The target was an acyl carrier protein from Eubacteriales, a member of the family that carries growing chains during fatty acid synthesis. Its site comprised an acidic loop and the neighboring helices.

Target sequence: MLACSNVILNNKEVRISIFNGGITNMDKKEILKMILDNLEIEDDLGFDAELDKLEQWDSMAVIAFIAFADDKFNKSISVSNIKSCRTIGDLVDLLL

Starting antibody Fv: VH: QVQLVQSGAEVKKPGASVKVSCKASGYTYTGYSIHWVRQAPGQGLEWMGETFFEVDYSTYNEKFKGKATMTRDTSTSTAYMELSSLRSEDTAVYYCTIRTRLGRVLQYWGQGTLVTVSS VL: DIVMTQTPLSLSVTPGQPASISCRSSQSLLRSNGNSRLEWYLQKPGQSPKLLIYKASNRFSGVPDRFSGSGSGTGFTLKISRVEAEDVGVYYCFQSSPFTQTFGGGTKLEIK

The two are predicted to dock like this:
Amino acid sequence: MLACSNVILNNKEVRISIFNGGITNMDKKEILKMILDNLEIEDDLGFDAELDKLEQWDSMAVIAFIAFADDKFNKSISVSNIKSCRTIGDLVDLLL
Amino acid sequence: QVQLVQSGAEVKKPGASVKVSCKASGYTYTGYSIHWVRQAPGQGLEWMGETFFEVDYSTYNEKFKGKATMTRDTSTSTAYMELSSLRSEDTAVYYCTIRTRLGRVLQYWGQGTLVTVSS
Amino acid sequence: DIVMTQTPLSLSVTPGQPASISCRSSQSLLRSNGNSRLEWYLQKPGQSPKLLIYKASNRFSGVPDRFSGSGSGTGFTLKISRVEAEDVGVYYCFQSSPFTQTFGGGTKLEIK
């Protein structure tokens, strides 16, 4: 295991590493799948999917995402941060 | 059978505060939110904000930030809305309503609470 | 915030005749699955509001089939095919974005 923290999501252990010139060991595709699972979205959506087009993206989903970010990524995300997001990819970026 | 029972009518002077309660009964599922809706005399419905019952979090219509404080007590299945620094323009009927998790619509409504603010 | 504009402000309808109420939103309410996040509520005199239509066109359980909703995106219509005396009240459209949610200004339906 690299000298970094581990994150467990959906009974999977993932590593987050601190390395020069690279994205963490959890790539954006893995984070995307975690977000879709958290929101109970079964569709195979990409990073460009617009949040305001998703029927699942309502006020409860926003709160669920905030709780998810805190529990799984140790990230403190505000409603203000989420209001500036247009796509699922923008949500992924909040968790990097 | 789901019921929302609100506290009784209130008469207040300008500058006072009021706390309206909304007790939910007859439901068994978590993951719902309680919304507050205002209706001034002869006027339409105005969304004020919502409180999530299982998560202590509330969102507000910007118009009511600093005026309204929405809370809940899970042990009594009761939501509260407190209005501060009352003005005559705050005279209205205040409704609570549940947005259900699965239906995601304002399905159950309280009977309304009249708050009258007069000098 | 999404502004919801209803027209007309009021209408008087002879019993048995149709009625039509319009609602427009300042932003599209359309979702990728083709649904629009638009609801219709009726507040009868002296009563709390009651849900009629959700997702722009779906009648809620127990709502008579003379009520129908149509429209998508930014323009929506509630129709009553044959108005009855019990239909008197104020009709509201409602949008439920994940942030500020908004009622339309209301349309009062009267029997003439």

The loop ran from L54 to D58, and the helical surface included D52, K53, S59 to I63, V79, I82 and K83. Binder residues are prefixed VH or VL and numbered sequentially along each chain, not by an antibody scheme; unprefixed residues are the target's. All structures and binding changes were predicted by computer, and none was measured experimentally.

## VH G31R

VH G31, in CDR-H1, only grazed M60. Its swap to arginine was computed to be neutral, and the starting design remained the running best. The longer side chain brushed M60 and A64 without forming a salt bridge.

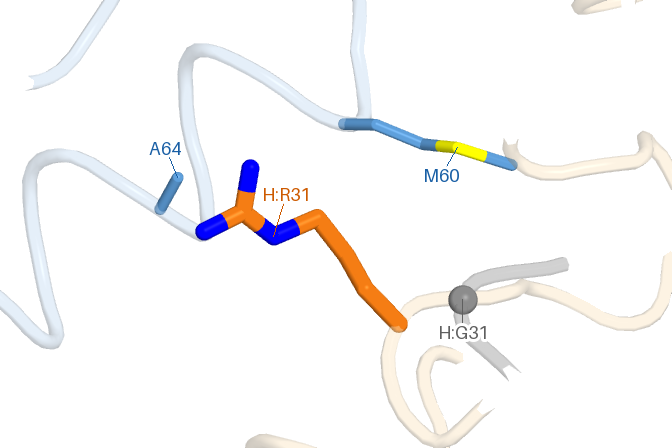
VH G31R near M60 and A64, with the old side chain gray, the new one orange and target residues blue. In every panel, a dashed line is a polar contact in that particular model; the text counts only contacts that most of the models share.

## VL S32I

In CDR-L1, VL S32 lay against K53 and hydrogen-bonded to its backbone. Isoleucine was computed to make little difference and was not kept. The bond between the two backbones survived, suggesting that the serine hydroxyl was dispensable.

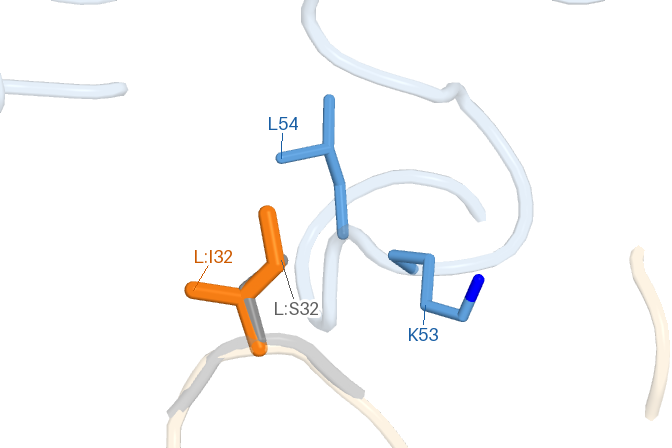
VL S32I with K53 and L54.

## VH S33N

This swap replaced a CDR-H1 serine that made marginal contact with M60. The computed effect was negligible, so serine stayed. Asparagine skimmed S59 and M60, but its amide found no hydrogen-bond partner on the target.

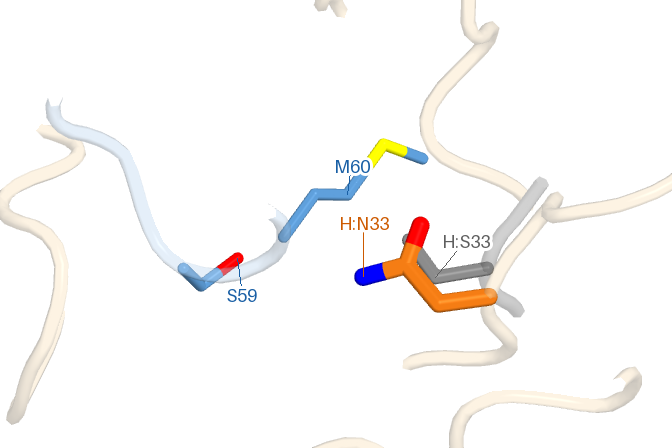
VH S33N with S59 and M60.

## VH R99Y

VH R99, in CDR-H3, had no consistent contact with the target. Tyrosine was computed to be favorable, and this mutant became the running best. It hydrogen-bonded to D58 and rested against D58 and M60. A ring tipped with a hydroxyl probably suited this junction of an acidic residue and a hydrophobic one.

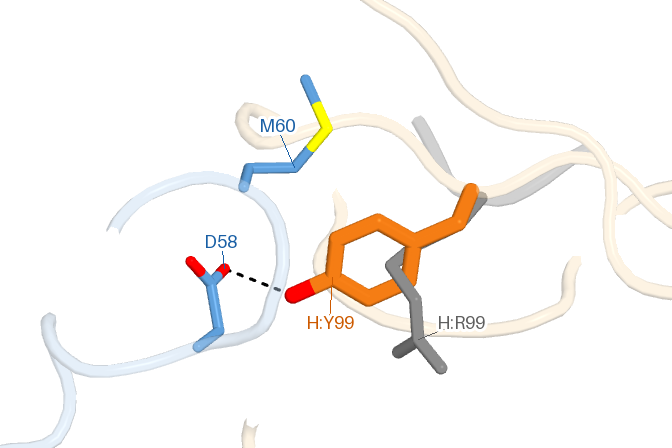
VH R99Y with D58 and M60.

## VH G31D

The glycine at the edge of M60 was next changed to aspartate. The mutant was computed to be on a par with the running best and was set aside. Contact with M60 stayed faint, so the added charge apparently had little to act on.

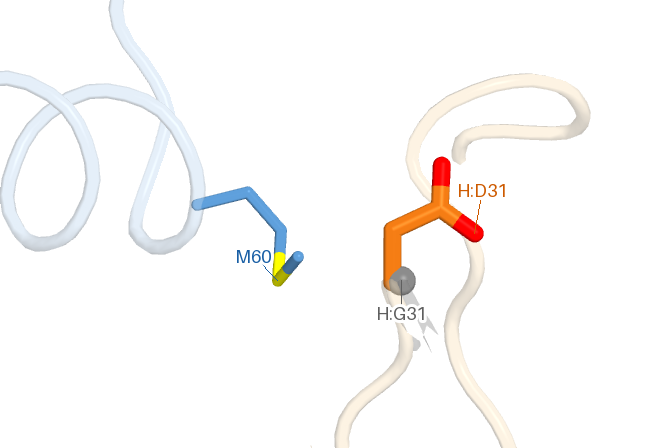
VH G31D with M60.

## VL P98F

VL P98, in CDR-L3, sat against W57, D58 and V62. Phenylalanine was computed to be unfavorable, and proline was retained. The new ring made no lasting target contact, and VL S32 lost its backbone-to-backbone bond with K53, although some contacts formed elsewhere. The compact, rigid proline may have provided a fit that a bulky ring could not.

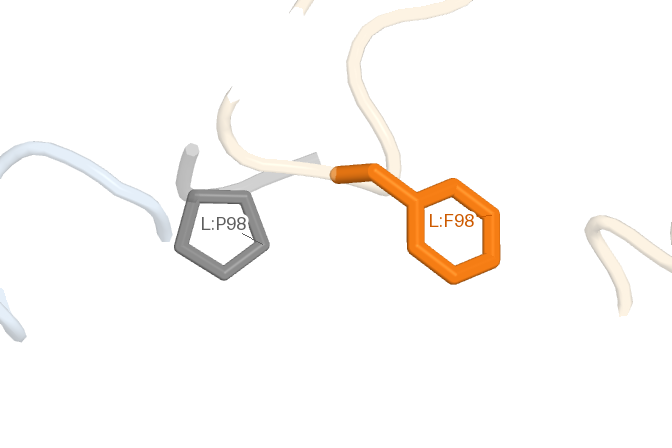
VL P98F, with the old binder superimposed on the new pose.

## VL R31L

In CDR-L1, VL R31 hydrogen-bonded to the D52 backbone and contacted D52, K53 and E55. The swap to leucine was computed to be favorable and was carried forward. Leucine gave up D52 but still lay along K53 and E55, while VL R37 shifted its backbone hydrogen bonds from E55 to L54 and W57. Leucine's shape may have matched the aliphatic parts of K53 and E55 while letting the neighboring residues settle.

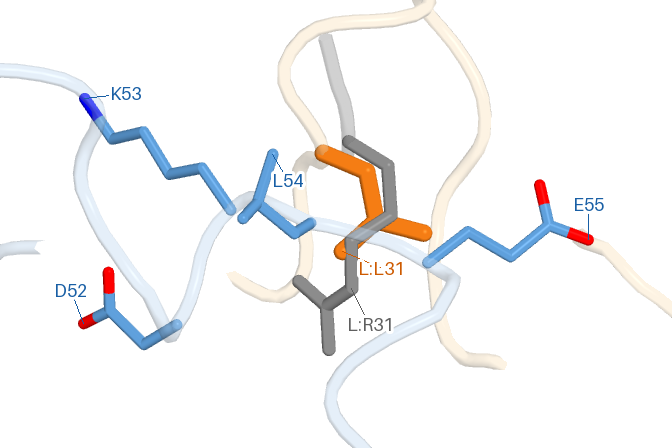
VL R31L with D52, K53, L54 and E55.

## VH T100N

VH T100 belonged to CDR-H3 but did not engage the target. With asparagine, computed binding was essentially unchanged, and the swap was dropped. The new residue also stayed out of contact.

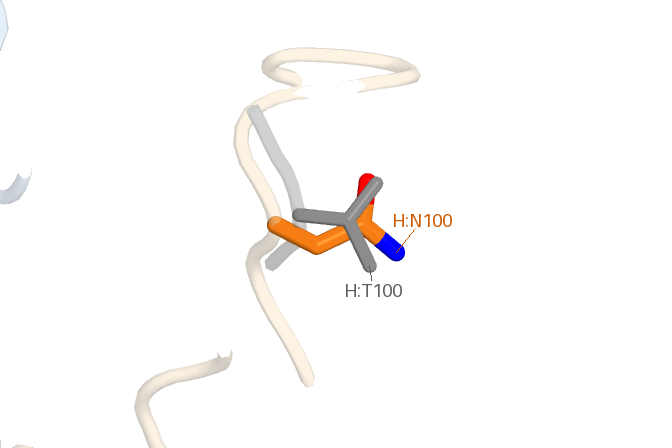
Close-up of VH T100N.

## VL L30Q

VL L30, in CDR-L1, lay at the fringe of K53. Glutamine was computed to be neutral and was not adopted. It approached K53 just as loosely, which probably explained why polarity mattered little here.

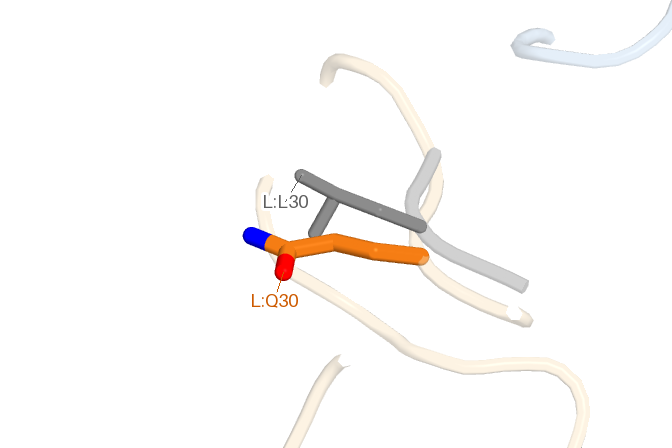
Close-up of VL L30Q.

## VH F52W

VH F52, in CDR-H2, covered S59, M60 and I63 on the helix after the loop. Enlarging it to tryptophan was computed to be unfavorable, so phenylalanine remained. Tryptophan kept M60 and I63 and reached A64, but it lost S59, as did VL F99. The larger ring may have disturbed the fit around S59.

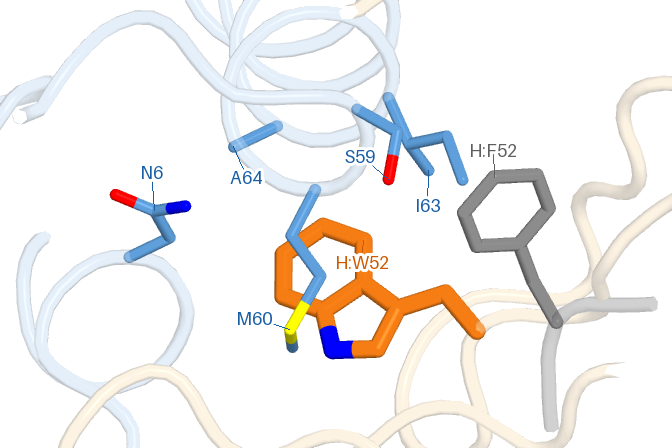
VH F52W with N6, S59, M60, I63 and A64.

## VL L31I

The leucine against K53 and E55 was exchanged for its isomer, isoleucine. This mutant was computed to be unfavorable and was discarded. Isoleucine touched the same residues, though VL K55 lost its close packing with E55. The contacts offered little explanation, but branching nearer the backbone may have fitted less well.

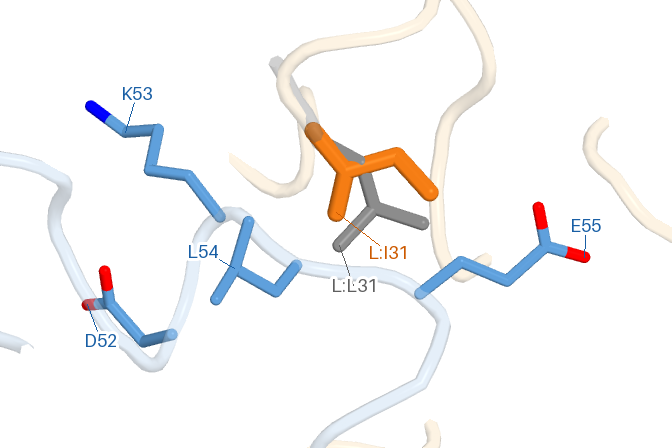
VL L31I with D52, K53, L54 and E55.

## VH F52L

Leucine replaced the phenylalanine over S59, M60 and I63. The swap was computed to be unfavorable, leaving the running best in place. M60 and I63 were still covered, but both this residue and VL F99 again lost S59, and VL R37 lost its bond to the W57 backbone. Since larger and smaller hydrophobic residues both fell short, phenylalanine's shape seemed to matter.

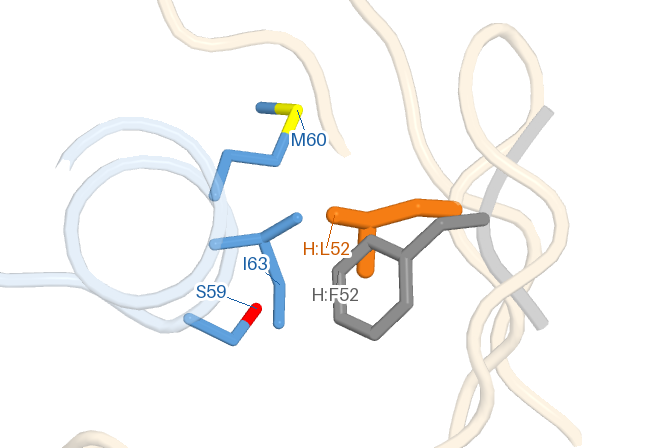
VH F52L with S59, M60 and I63.

## VL S97G

VL S97, in CDR-L3, made no sustained target contact. Glycine was computed to be favorable and entered the running best. It only brushed S59, but VL F99 regained I82 while leaving S59, and VL R37 recovered its bond to the E55 backbone. The benefit was probably indirect, with the extra room or backbone freedom helping CDR-L3 to seat.

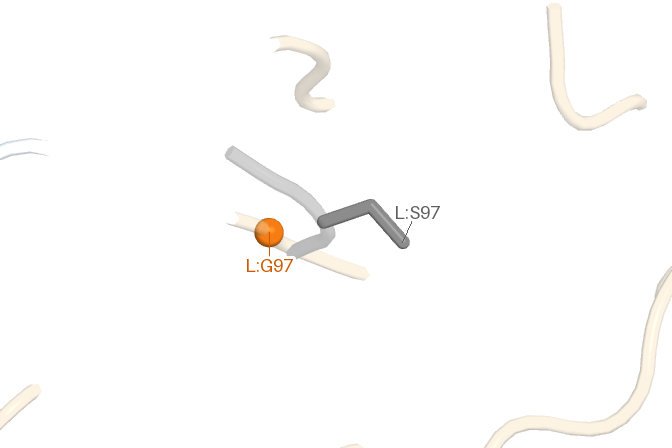
Close-up of VL S97G.

## VL F99G

VL F99, further along CDR-L3, nestled among V62, V79, I82 and K83. Its swap to glycine was computed to be strongly unfavorable and was rejected. None of those contacts remained. The ring had most likely anchored the binder by burying this largely hydrophobic patch between helices.

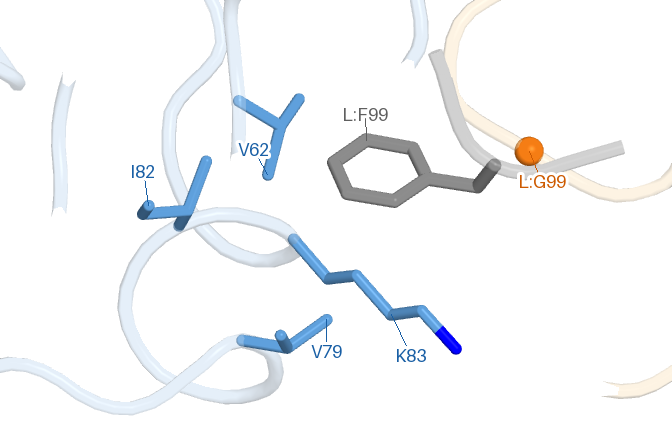
VL F99G with V62, V79, I82 and K83.

## VH G31D in a later background

Aspartate was tried again at the glycine bordering M60, now alongside VL R31L and VL S97G. It was once more computed to be neutral, and glycine stayed. The side chain still only grazed M60.

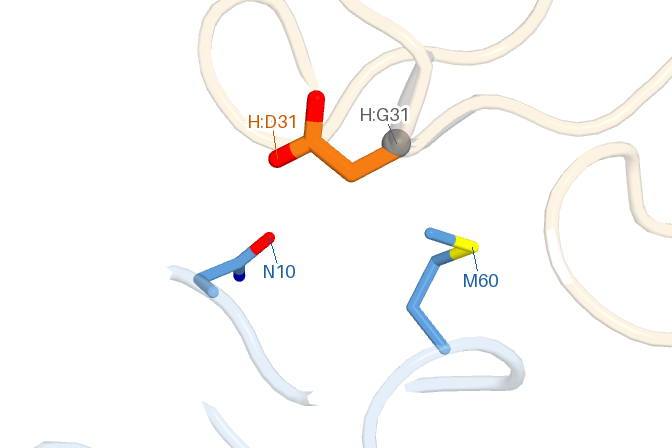
VH G31D with N10 and M60, with the old binder superimposed on the new pose.

## VH D56N

VH D56, in CDR-H2, had no regular partner on the target. Removing its charge with asparagine had no appreciable computed effect, and the mutant was not kept. Asparagine likewise stayed clear of the interface.

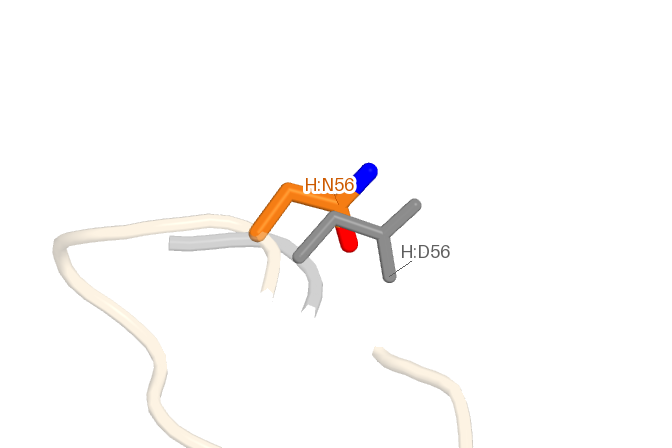
Close-up of VH D56N.

## VH T100N in a later background

The non-contacting CDR-H3 threonine was again swapped for asparagine, this time with VL S97G present. The result was computed to be level with the running best, which was retained. The position still did not engage the target.

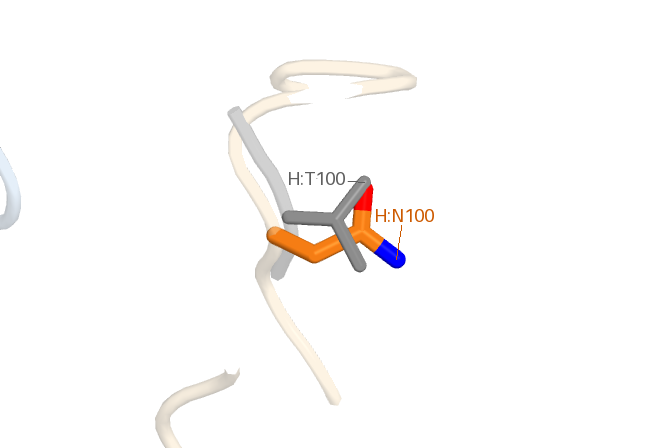
Close-up of VH T100N in this background.

## VL S96N

VL S96, in CDR-L3, had no persistent target contact. Asparagine was computed to be favorable, making this mutant the running best. It did not engage the target either, so the contacts left the gain unexplained.

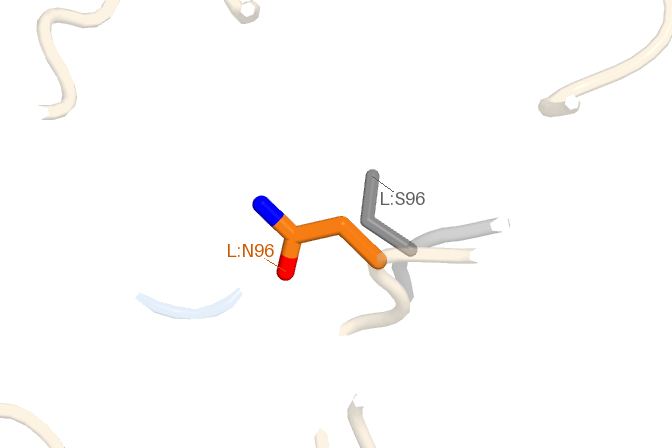
Close-up of VL S96N.

## The resulting design

The overall best design carried VH R99Y with VL R31L, S96N and S97G. It was computed to be far more favorable than the start, and its interface was predicted with confidence.

Final sequence: VH: QVQLVQSGAEVKKPGASVKVSCKASGYTYTGYSIHWVRQAPGQGLEWMGETFFEVDYSTYNEKFKGKATMTRDTSTSTAYMELSSLRSEDTAVYYCTIYTRLGRVLQYWGQGTLVTVSS VL: DIVMTQTPLSLSVTPGQPASISCRSSQSLLLSNGNSRLEWYLQKPGQSPKLLIYKASNRFSGVPDRFSGSGSGTGFTLKISRVEAEDVGVYYCFQNGPFTQTFGGGTKLEIK

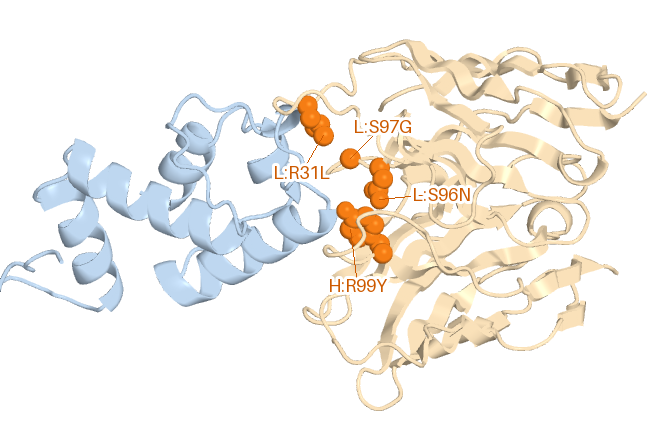
The final complex, with the target pale blue, the binder pale orange and side chains that differ from the start as orange spheres.

## What the predictions favored

The predictions favored phenylalanine at VL 99, against V62, V79, I82 and K83, and at VH 52, over S59, M60 and I63. They also favored tyrosine at VH 99, spanning D58 and M60, and leucine at VL 31, along K53 and E55. In CDR-L3, proline at VL 98 was preferred against W57 and D58, preceded by asparagine and glycine, whose benefits appeared indirect.

Polar residues surrounded the acidic loop in the final model. VH R101 and VH R104 formed salt bridges with D58, VL K55 and VL N33 engaged E55, and VL R37 bonded to the loop backbone. On the helices, VH E50 hydrogen-bonded to S59, while VH V55 and VH Y57 covered I63. None of these residues was swapped, so their individual importance remained untested.

Swaps at VH 31, 33, 56 and 100 and at VL 30 and 32 offered no predicted gain. The predictions argued against tryptophan or leucine at VH 52, isoleucine or a return to arginine at VL 31, a bulky ring at VL 98 and, above all, loss of the ring at VL 99.